# Nanobody changes against a PIN domain-containing protein from Salinibacter

The site's only aromatic side chain is a loop phenylalanine on the target, beside a glycine, a glutamate and a leucine. The rest is mostly greasy strand and helix surface, edged by a few polar and charged residues. The target is a PIN domain-containing protein from Salinibacter, and the binder is a nanobody. Both chains are numbered sequentially as shown.

Target sequence: MSTGSDTYVLDTNVFVGYVRDTSYSRHIDQQHAPLERNNIALVSAVTKGELHSLAYQFDWGTRKKEELQYKLDSVSVVPLQSGDLIGHYAEIDAYSQNALPGREMDESDRNMGKNDVWIAATASVVGATLITTDDDFDHLDGEFLNRIYVDPDAEYDL

Starting nanobody: QVQLQESGGGLVQAGGSLRLSCAAAGRTSSIASMGWFRQAPGKEREFVGTMFPSVGFTYYADSVKGRFIISRDNAKNTVYLQMNSLKPEDTAVYYCAALVSVGRGPKREYYWGQGTQVTVSS

Here is the predicted structure of the unmutated complex.
């Protein structure tokens, strides 16, 4: 009867929430437990790059960089080199701009950030649920991926 | 719609090695991931590791990292579990599992093999 493991892709802000031990990351753990040993927690290689960039931008000291590395060791990083992944990227980006034949949206074009398209493509190609604090993925939900939106500014009863 | 057949189980001494195979048949283009779970007597089923064929990426549970290796053949319909440095606590029924796309959208369901027994004696 078991449904097996749940697979999650964490976007950059969700991962930042874990590094900073935020209320919304605690809420994600309570509701979904993506890091539990029978679940699979993934990040895109672009997320790894963004996290290291943020460490420079925020001038993080040694302790925070070590915490970042410890958290990165607790997830797996999905590389960008697959033809299937590139295909999903192309379809998601074209769909978002109303340029994918036969799959037009009934809303205006969405100019997604390039890294967000890679993150969405990663979730789509591996069959993972995307956990995100960003509504820029709303048009993809139920179409290319399933997503869990978490409001980073909400008050959570932990 | 997808059928999975494990093979390669058996009895092995602690410290030894064993290689399991899982052959997939049917609508194999629908497989998003293919991998292994195990269930020891009296315990809940435990994730071992999986491979995502579309990205050539493999993910392992902490308990087996560095000892178990998942690979696939060039036909991409068979996944292997190479188990090295086996311990008595690795004794379990090992199940092949595939996460398979259902319909056009993002819905996925697991399909399971029947299991193969691995027994590690001290």
């Amino acid at each position: 009867m078991s449904t097996g493991s749940d697979t999650y892709v964490l976007d950059t802000n969700v991962f930042v929430g874990y590094v900073r031990d935020t209320s919304y990351s605690r809420h994600i753990d309570q509701q979904h437990a993506p890091l539990e040993r029978n679940n699979i927690a993934l990040v895109s290689a672009v997320t790894k790059g963004e996290l290291h960039s943020l460490a420079y931008q925020f001038d993080w000291g040694t302790r925070k960089k070590e915490e970042l590395q410890y958290k990165l060791d607790s997830v797996s990083v999905v590389p960008l080199q697959s033809g299937d992944l590139i295909g999903h990227y192309a379809e998601i980006d074209a769909y978002s701009q109303n340029a994918l034949p036969g799959r037009e949206m009934d809303e205006s074009d969405r100019n997604m950030g390039k890294n967000d398209v890679w993150i969405a493509a990663t979730a789509s190609v591996v069959g993972a649920t995307l956990i995100t604090t960003d509504d820029d993925f709303d048009h993809l939900d139920g179409e290319f991926l399933n997503r869990i939106y978490v409001d980073p500014d909400a008050e959570y009863d932990l | 719609q997808v059928q999975l057949q494990e093979s390669g189980g058996g009895l092995v001494q602690a410290g030894g090695s064993l290689r399991l195979s899982c052959a997939a048949a049917g609508r194999t283009s629908s497989i998003a991931s293919m991998g292994w779970f195990r269930q020891a007597p009296g315990k809940e089923r435990e994730f071992v590791g999986t491979m995502f064929p579309s990205v050539g990426f493999t993910y392992y549970a902490d308990s087996v990292k560095g000892r178990f290796i998942i690979s696939r053949d060039n036909a991409k319909n068979t996944v292997y579990l190479q188990m090295n440095s086996l311990k008595p606590e690795d004794t379990a029924v090992y199940y092949c599992a595939a996460l398979v796309s259902v319909g056009r959208g993002p819905k996925r369901e697991y399909y399971w093999g029947q299991g193969t027994q691995v027994t590690v004696s001290s």

The phenylalanine is F144. In the starting model, binder P106 lay against it and its neighbors G142, E143, L145 and N146. The CDR2 residues F52, V55 and F57 covered a greasy patch that included target I40, L42, V78 and V126, while Y110 and the framework residues F37 and W112 met the loop at G4 and S5.

All structures were modelled, and each effect was inferred by comparing interface scores from a structure predictor; nothing was measured. Each design was compared with the reference, the best one so far.

Design 1. F52H and V55A were made together in CDR2. F52 had touched target T7, I40 and V126, and V55 had touched V78 and S82. The pair was predicted to diminish binding severely, and the reference stayed as it was. The model could not place the altered loop reliably, so there were no new contacts to read. Both changes removed greasy surface, which probably hurt, but their shares cannot be separated.

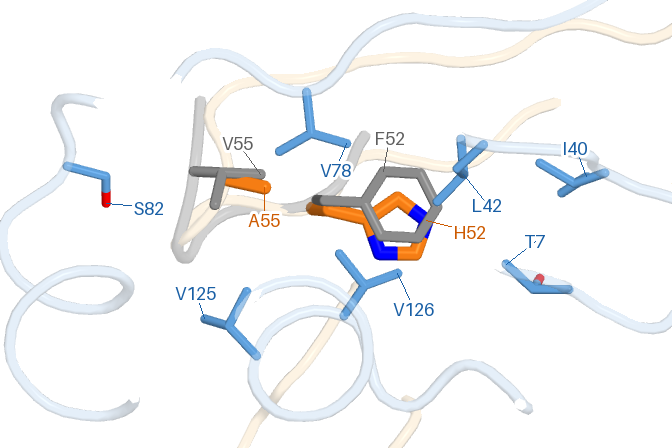
Binder changes F52H and V55A, with the old side chains gray, the new ones orange, and target residues including I40, V78 and V126 blue. Each close-up shows one of several predicted models, with close polar atoms joined by dashes; the text counts only contacts that most of the models share.

Design 2. F52Y was combined with R104G in CDR3. F52 had touched T7, I40 and V126; R104 had sat close to target R103, a pairing of like charges. The result was a predicted loss, so neither change was kept. Y52 held on to V126 only, and G104 made no lasting contact. Tyrosine's added polarity may have suited the greasy patch poorly. Removing the like charge did not rescue the pair.

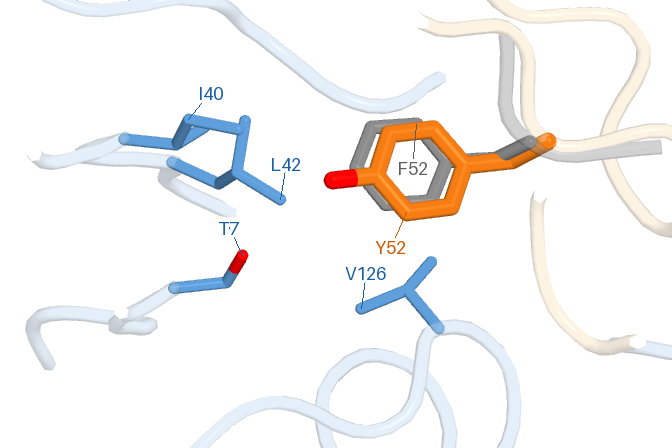
Binder change F52Y near target T7, I40, L42 and V126.

Design 3. Here F52H came with A32T in CDR1. A32 had only grazed target V126, whereas F52 had touched T7, I40 and V126. Binding was predicted to fall sharply, and the reference was unchanged. Again the model gave no dependable placement for either new residue. Both changes brought polarity towards a greasy surface, a plausible but unproven cause.

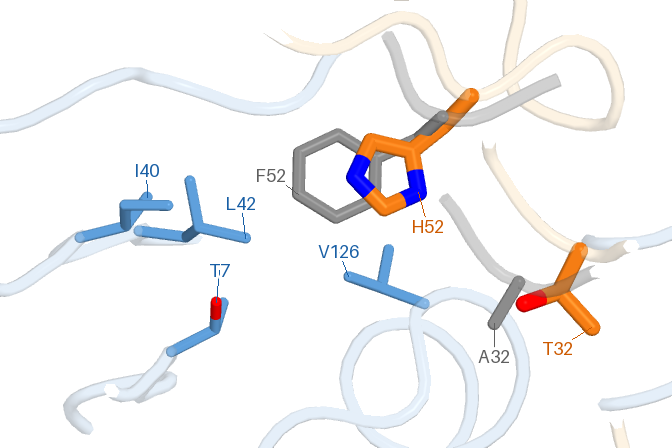
Binder changes F52H and A32T near target T7, I40, L42 and V126.

Design 4. R104G was paired with P106L, both in CDR3. R104 had neighbored target R103, and P106 had lain across G142, E143, F144, L145 and N146. The pair gave a predicted loss and was dropped. L106 kept G142, E143 and L145 but lost F144 and N146. G104 made only faint contacts, while the backbone of G105 gained a hydrogen bond to N146. R108 exchanged its bond to the S124 backbone for one to T129. Glycine's flexibility may have loosened the loop, though the two changes were not separated.

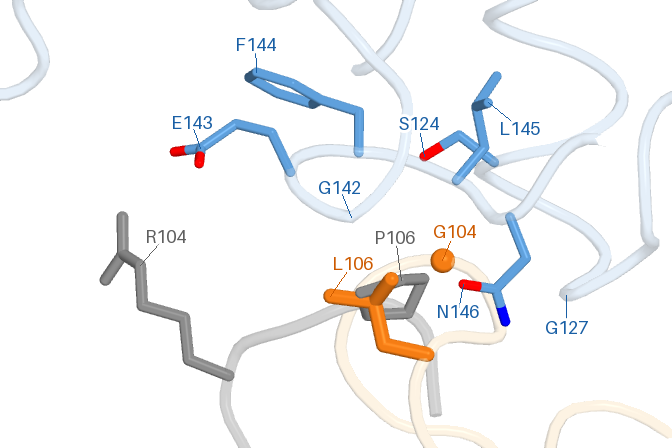
Binder changes P106L and R104G near target G127, G142, F144, L145 and N146.

Design 5. Y59I in CDR2 was joined by S101A in CDR3. Y59 had touched target I40 and S76, while S101 had no lasting contact. This pair was predicted to boost binding, and the reference now carried I59 and A101. I59 kept S76 but not I40, and F52 also lost I40. The contacts therefore do not explain the gain, and neither change can claim it.

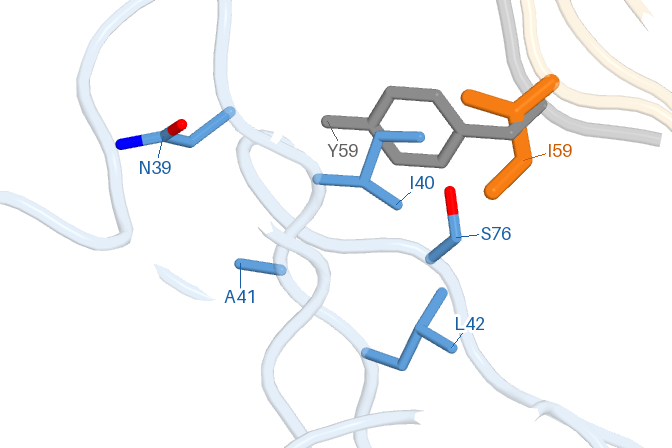
Binder change Y59I near target N39, I40, A41, L42 and S76.

Design 6. V55G was made alone. In the reference, V55 touched target V78, S82 and V126. Without its side chain, binding was predicted to diminish, and V55 was retained. The backbone of G55 bonded to S82 and G83, but the whole pose shifted: F37 moved from G4 to I40, and F47 lost its backbone bond to N38. The likely reason is lost greasy surface, which the new backbone bonds did not offset.

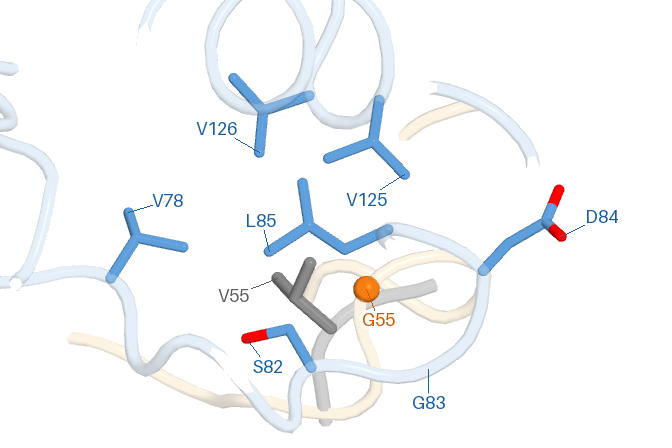
Binder change V55G near target V78, S82, G83, D84 and V126.

Design 7. S54K and V55T were neighboring changes. S54 had bonded to target S82 through its backbone and to D84 through its side chain; V55 had touched V78, S82 and V126. A large predicted loss followed, and both were rejected. K54 stayed against D84, with a backbone bond to it, while T55 met S82 and V125 instead of V78 and V126. A positive charge near acidic D84 looks sensible on paper, yet it did not save the pair. Threonine's polarity may have been part of the problem.

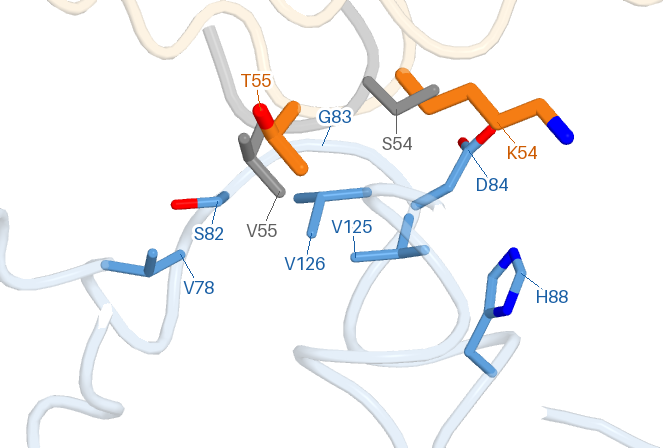
Binder changes V55T and S54K near target V78, S82, D84, V125 and V126.

Design 8. V55T returned, this time with F57R. V55 had touched V78, S82 and V126, and F57 had covered target L42, S76, V77, V78 and P79. The prediction was again much poorer binding, leaving the reference in place. Neither new residue could be placed with confidence. A charged arginine is a poor match for the greasy surface under F57, so it probably contributed, but T55 was present too.

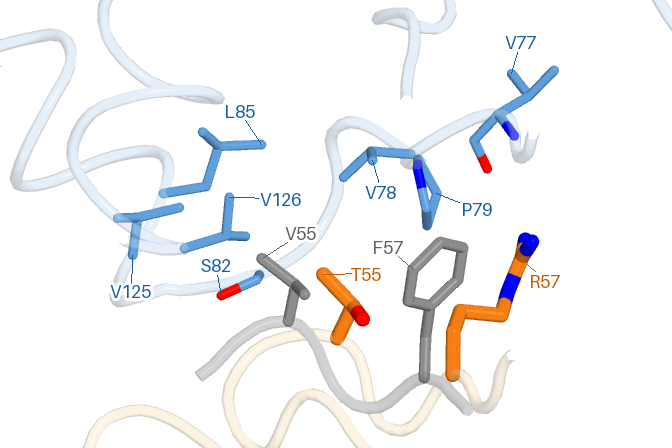
Binder changes F57R and V55T, laid onto the earlier design's pose, near target V77, V78, P79, S82 and V126.

Design 9. I59Y, which restored the starting residue, was combined with Y110D in CDR3. I59 had touched S76; Y110 had touched G4 and S5 and bonded to the S5 backbone. Together they produced a predicted loss and were not carried forward. Y59 regained I40 beside S76, but D110 moved to M1 and the S2 backbone. F57 also lost V78 and P79. Trading an aromatic ring for a negative charge probably cost contact surface at the loop.

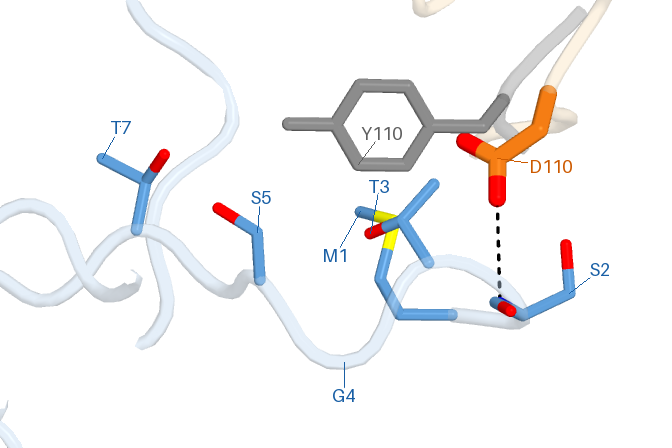
Binder change Y110D near target M1, S2, T3, G4 and S5.

Design 10. A32L in CDR1 was paired with P106L in CDR3. A32 had only grazed V126, and P106 had covered G142, E143, F144, L145 and N146. A predicted gain resulted, and L32 and L106 joined the reference. L106 kept G142, E143, F144 and L145, and its backbone bonded to N146. L32 still made only light contact, at V126 and G127. S54 swapped its side-chain bond to D84 for one to the V125 backbone. More greasy surface may have helped, but the two leucines were not tested separately.

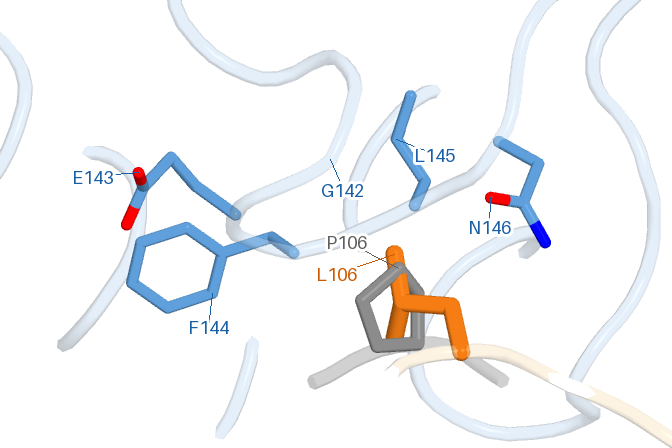
Binder change P106L near target G142, E143, F144, L145 and N146.

Design 11. V55A was combined with Y110N. V55 had touched V78, S82 and V126, while Y110 had touched G4 and S5 and bonded to the S5 backbone. Predicted binding was essentially level, so the reference stayed. A55 shifted to V125 and bonded to S82 through its backbone; N110 kept the bond to the S5 backbone but not the wider contact. That retained bond may have softened the loss of the ring.

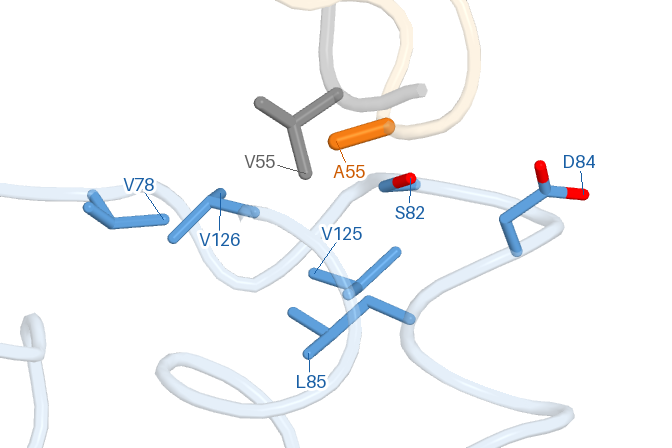
Binder change V55A near target V78, S82, D84, V125 and V126.

Design 12. I59L in CDR2 came with R108K in CDR3. I59 had touched S76, and R108 had touched target G127 and bonded to its backbone. No real difference was predicted, and neither change was adopted. L59 met I40 instead of S76, while K108 reproduced the arginine's contacts at G127. Lysine keeps the positive charge and can still donate a hydrogen bond, which fits the level result.

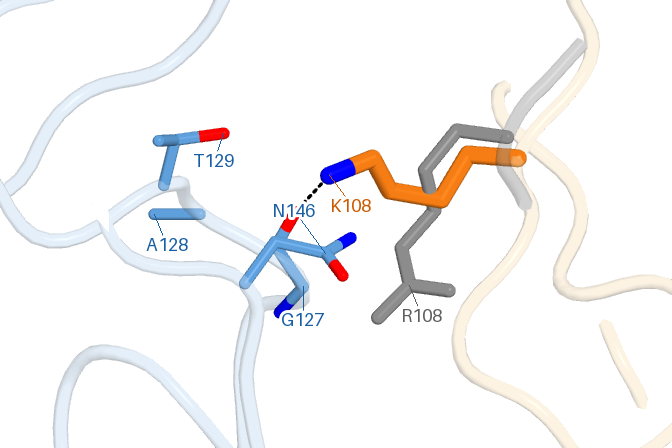
Binder change R108K near target G127, A128, T129 and N146.

Design 13. I59Y was tried alone, replacing a residue that touched S76. Binding was predicted to hold steady, and I59 remained. Y59 touched both I40 and S76, F52 regained I40, and F57 exchanged P79 for L42. The extra contacts did not translate into a predicted gain, and the model gives no clear reason.

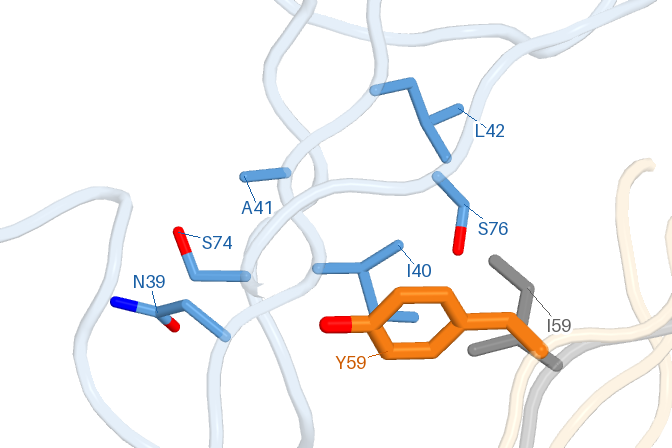
Binder change I59Y near target I40, L42, S74 and S76.

Design 14. I59V was also a single change, at the same S76 contact. It was predicted to boost binding, and V59 entered the reference. V59 touched I40 rather than S76. Since L59 had made the same switch without a gain, that contact alone is not the answer; valine's smaller size may have suited this spot better.

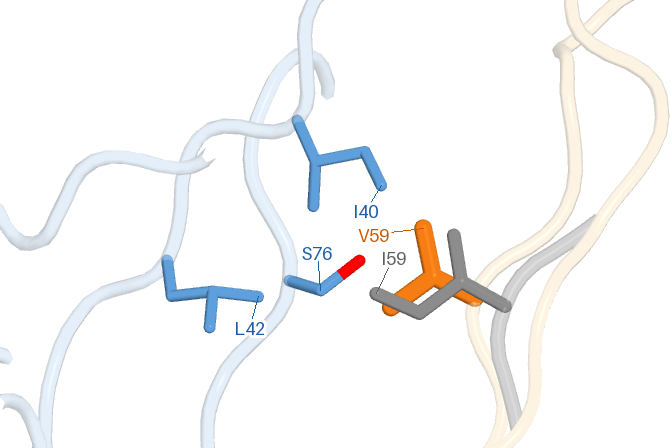
Binder change I59V near target I40, L42 and S76.

Design 15. V55I was paired with Y110F. V55 had touched V78, S82 and V126; Y110 had touched G4 and S5, with a bond to the S5 backbone. The predicted effect was neutral, and the reference was kept. I55 met V125 and V126, and S54 lost its backbone bond to S82. F110 still covered G4 and S5 but, lacking the hydroxyl, lost the bond. Both residues stayed greasy, which may be why little changed.

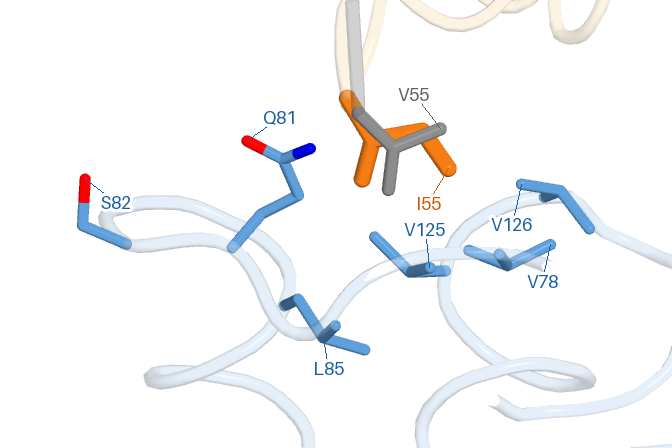
Binder change V55I near target V78, S82, L85, V125 and V126.

Design 16. F52I and L106A changed two greasy positions. F52 had touched T7 and V126, and L106 had touched G142, F144, L145 and N146. The pair was predicted to diminish binding, so both originals stayed. I52 kept only V126. A106 kept G142 and L145 along with its backbone bond to N146, but lost F144. Both new side chains were smaller, and the lost surface probably mattered.

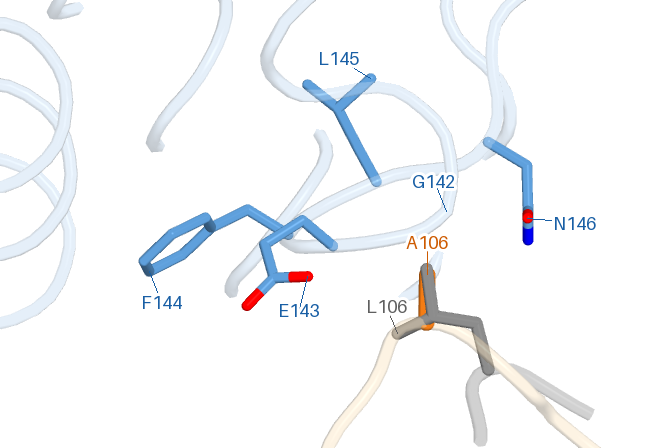
Binder change L106A near target G142, E143, F144, L145 and N146.

Design 17. F52L was joined by Y110E. F52 had touched T7 and V126, and Y110 had touched G4 and S5 and bonded to the S5 backbone. The outcome was a predicted loss, and the reference held. L52 reached L42 and V126, while E110 moved to T3 and bonded to it, drawing F37 and W112 from G4 to T3. As with D110, a negative charge replaced a broad ring, a likely but unisolated cost.

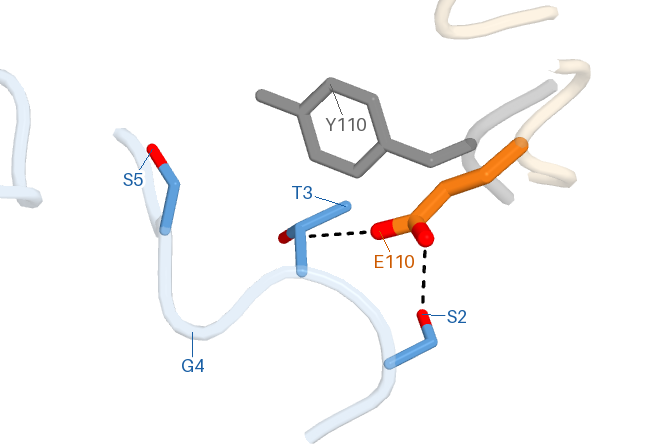
Binder change Y110E near target S2, T3, G4 and S5.

Design 18. F57Y was made alone, where F57 had touched S76, V77, V78 and P79. Predicted binding was unchanged, and F57 stayed. Y57 kept S76, V77 and P79 and gained a side-chain bond to the V77 backbone, but lost V78. The new bond and the lost greasy contact may have offset each other.

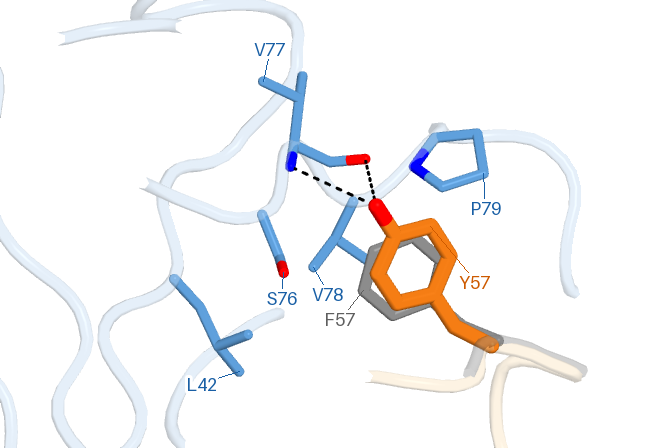
Binder change F57Y near target L42, S76, V77, V78 and P79.

The best design overall was therefore the reference set by design 14, carrying A32L, Y59V, S101A and P106L. It was predicted to bind far better than the starting nanobody.

Final nanobody: QVQLQESGGGLVQAGGSLRLSCAAAGRTSSILSMGWFRQAPGKEREFVGTMFPSVGFTVYADSVKGRFIISRDNAKNTVYLQMNSLKPEDTAVYYCAALVAVGRGLKREYYWGQGTQVTVSS

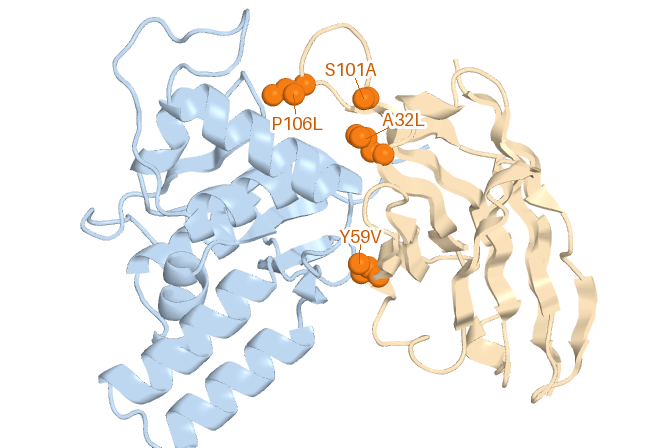
The whole final complex, with the target pale blue, the binder pale orange, and the side chains that differ from the start shown as orange spheres.

What this target wants from a binder

The predictions favor a greasy CDR2 face. Position 52 is best left as phenylalanine, against target T7 and V126: histidine, tyrosine, isoleucine and leucine all appeared in losing designs, though always beside another change. Position 55 favors a compact greasy residue near V78, S82 and V126. Glycine alone lost, threonine appeared in two heavy losses, and isoleucine was tolerated in a pair. Alanine gave mixed results in pairs. Position 57 favors an aromatic ring over S76, V77 and P79, with phenylalanine and tyrosine level; arginine is best avoided. At position 59, valine has the clearest support, having beaten isoleucine on its own.

In CDR3, the predictions favor leucine at 106, facing G142, F144 and L145. The support is conditional: leucine won beside L32 but lost beside G104, and alanine lost beside I52. Position 110 wants a neutral side chain at G4 and S5. Tyrosine stayed, phenylalanine and asparagine were tolerated in pairs, and both acids appeared in losing ones. Position 108 wants a positively charged hydrogen-bond donor near G127, as arginine and probably lysine provide. R104 is better kept than turned into glycine, despite its closeness to target R103, although both tests included a second change. S54 is a sound choice beside S82, D84 and V125; lysine there was tried only in a heavily losing pair.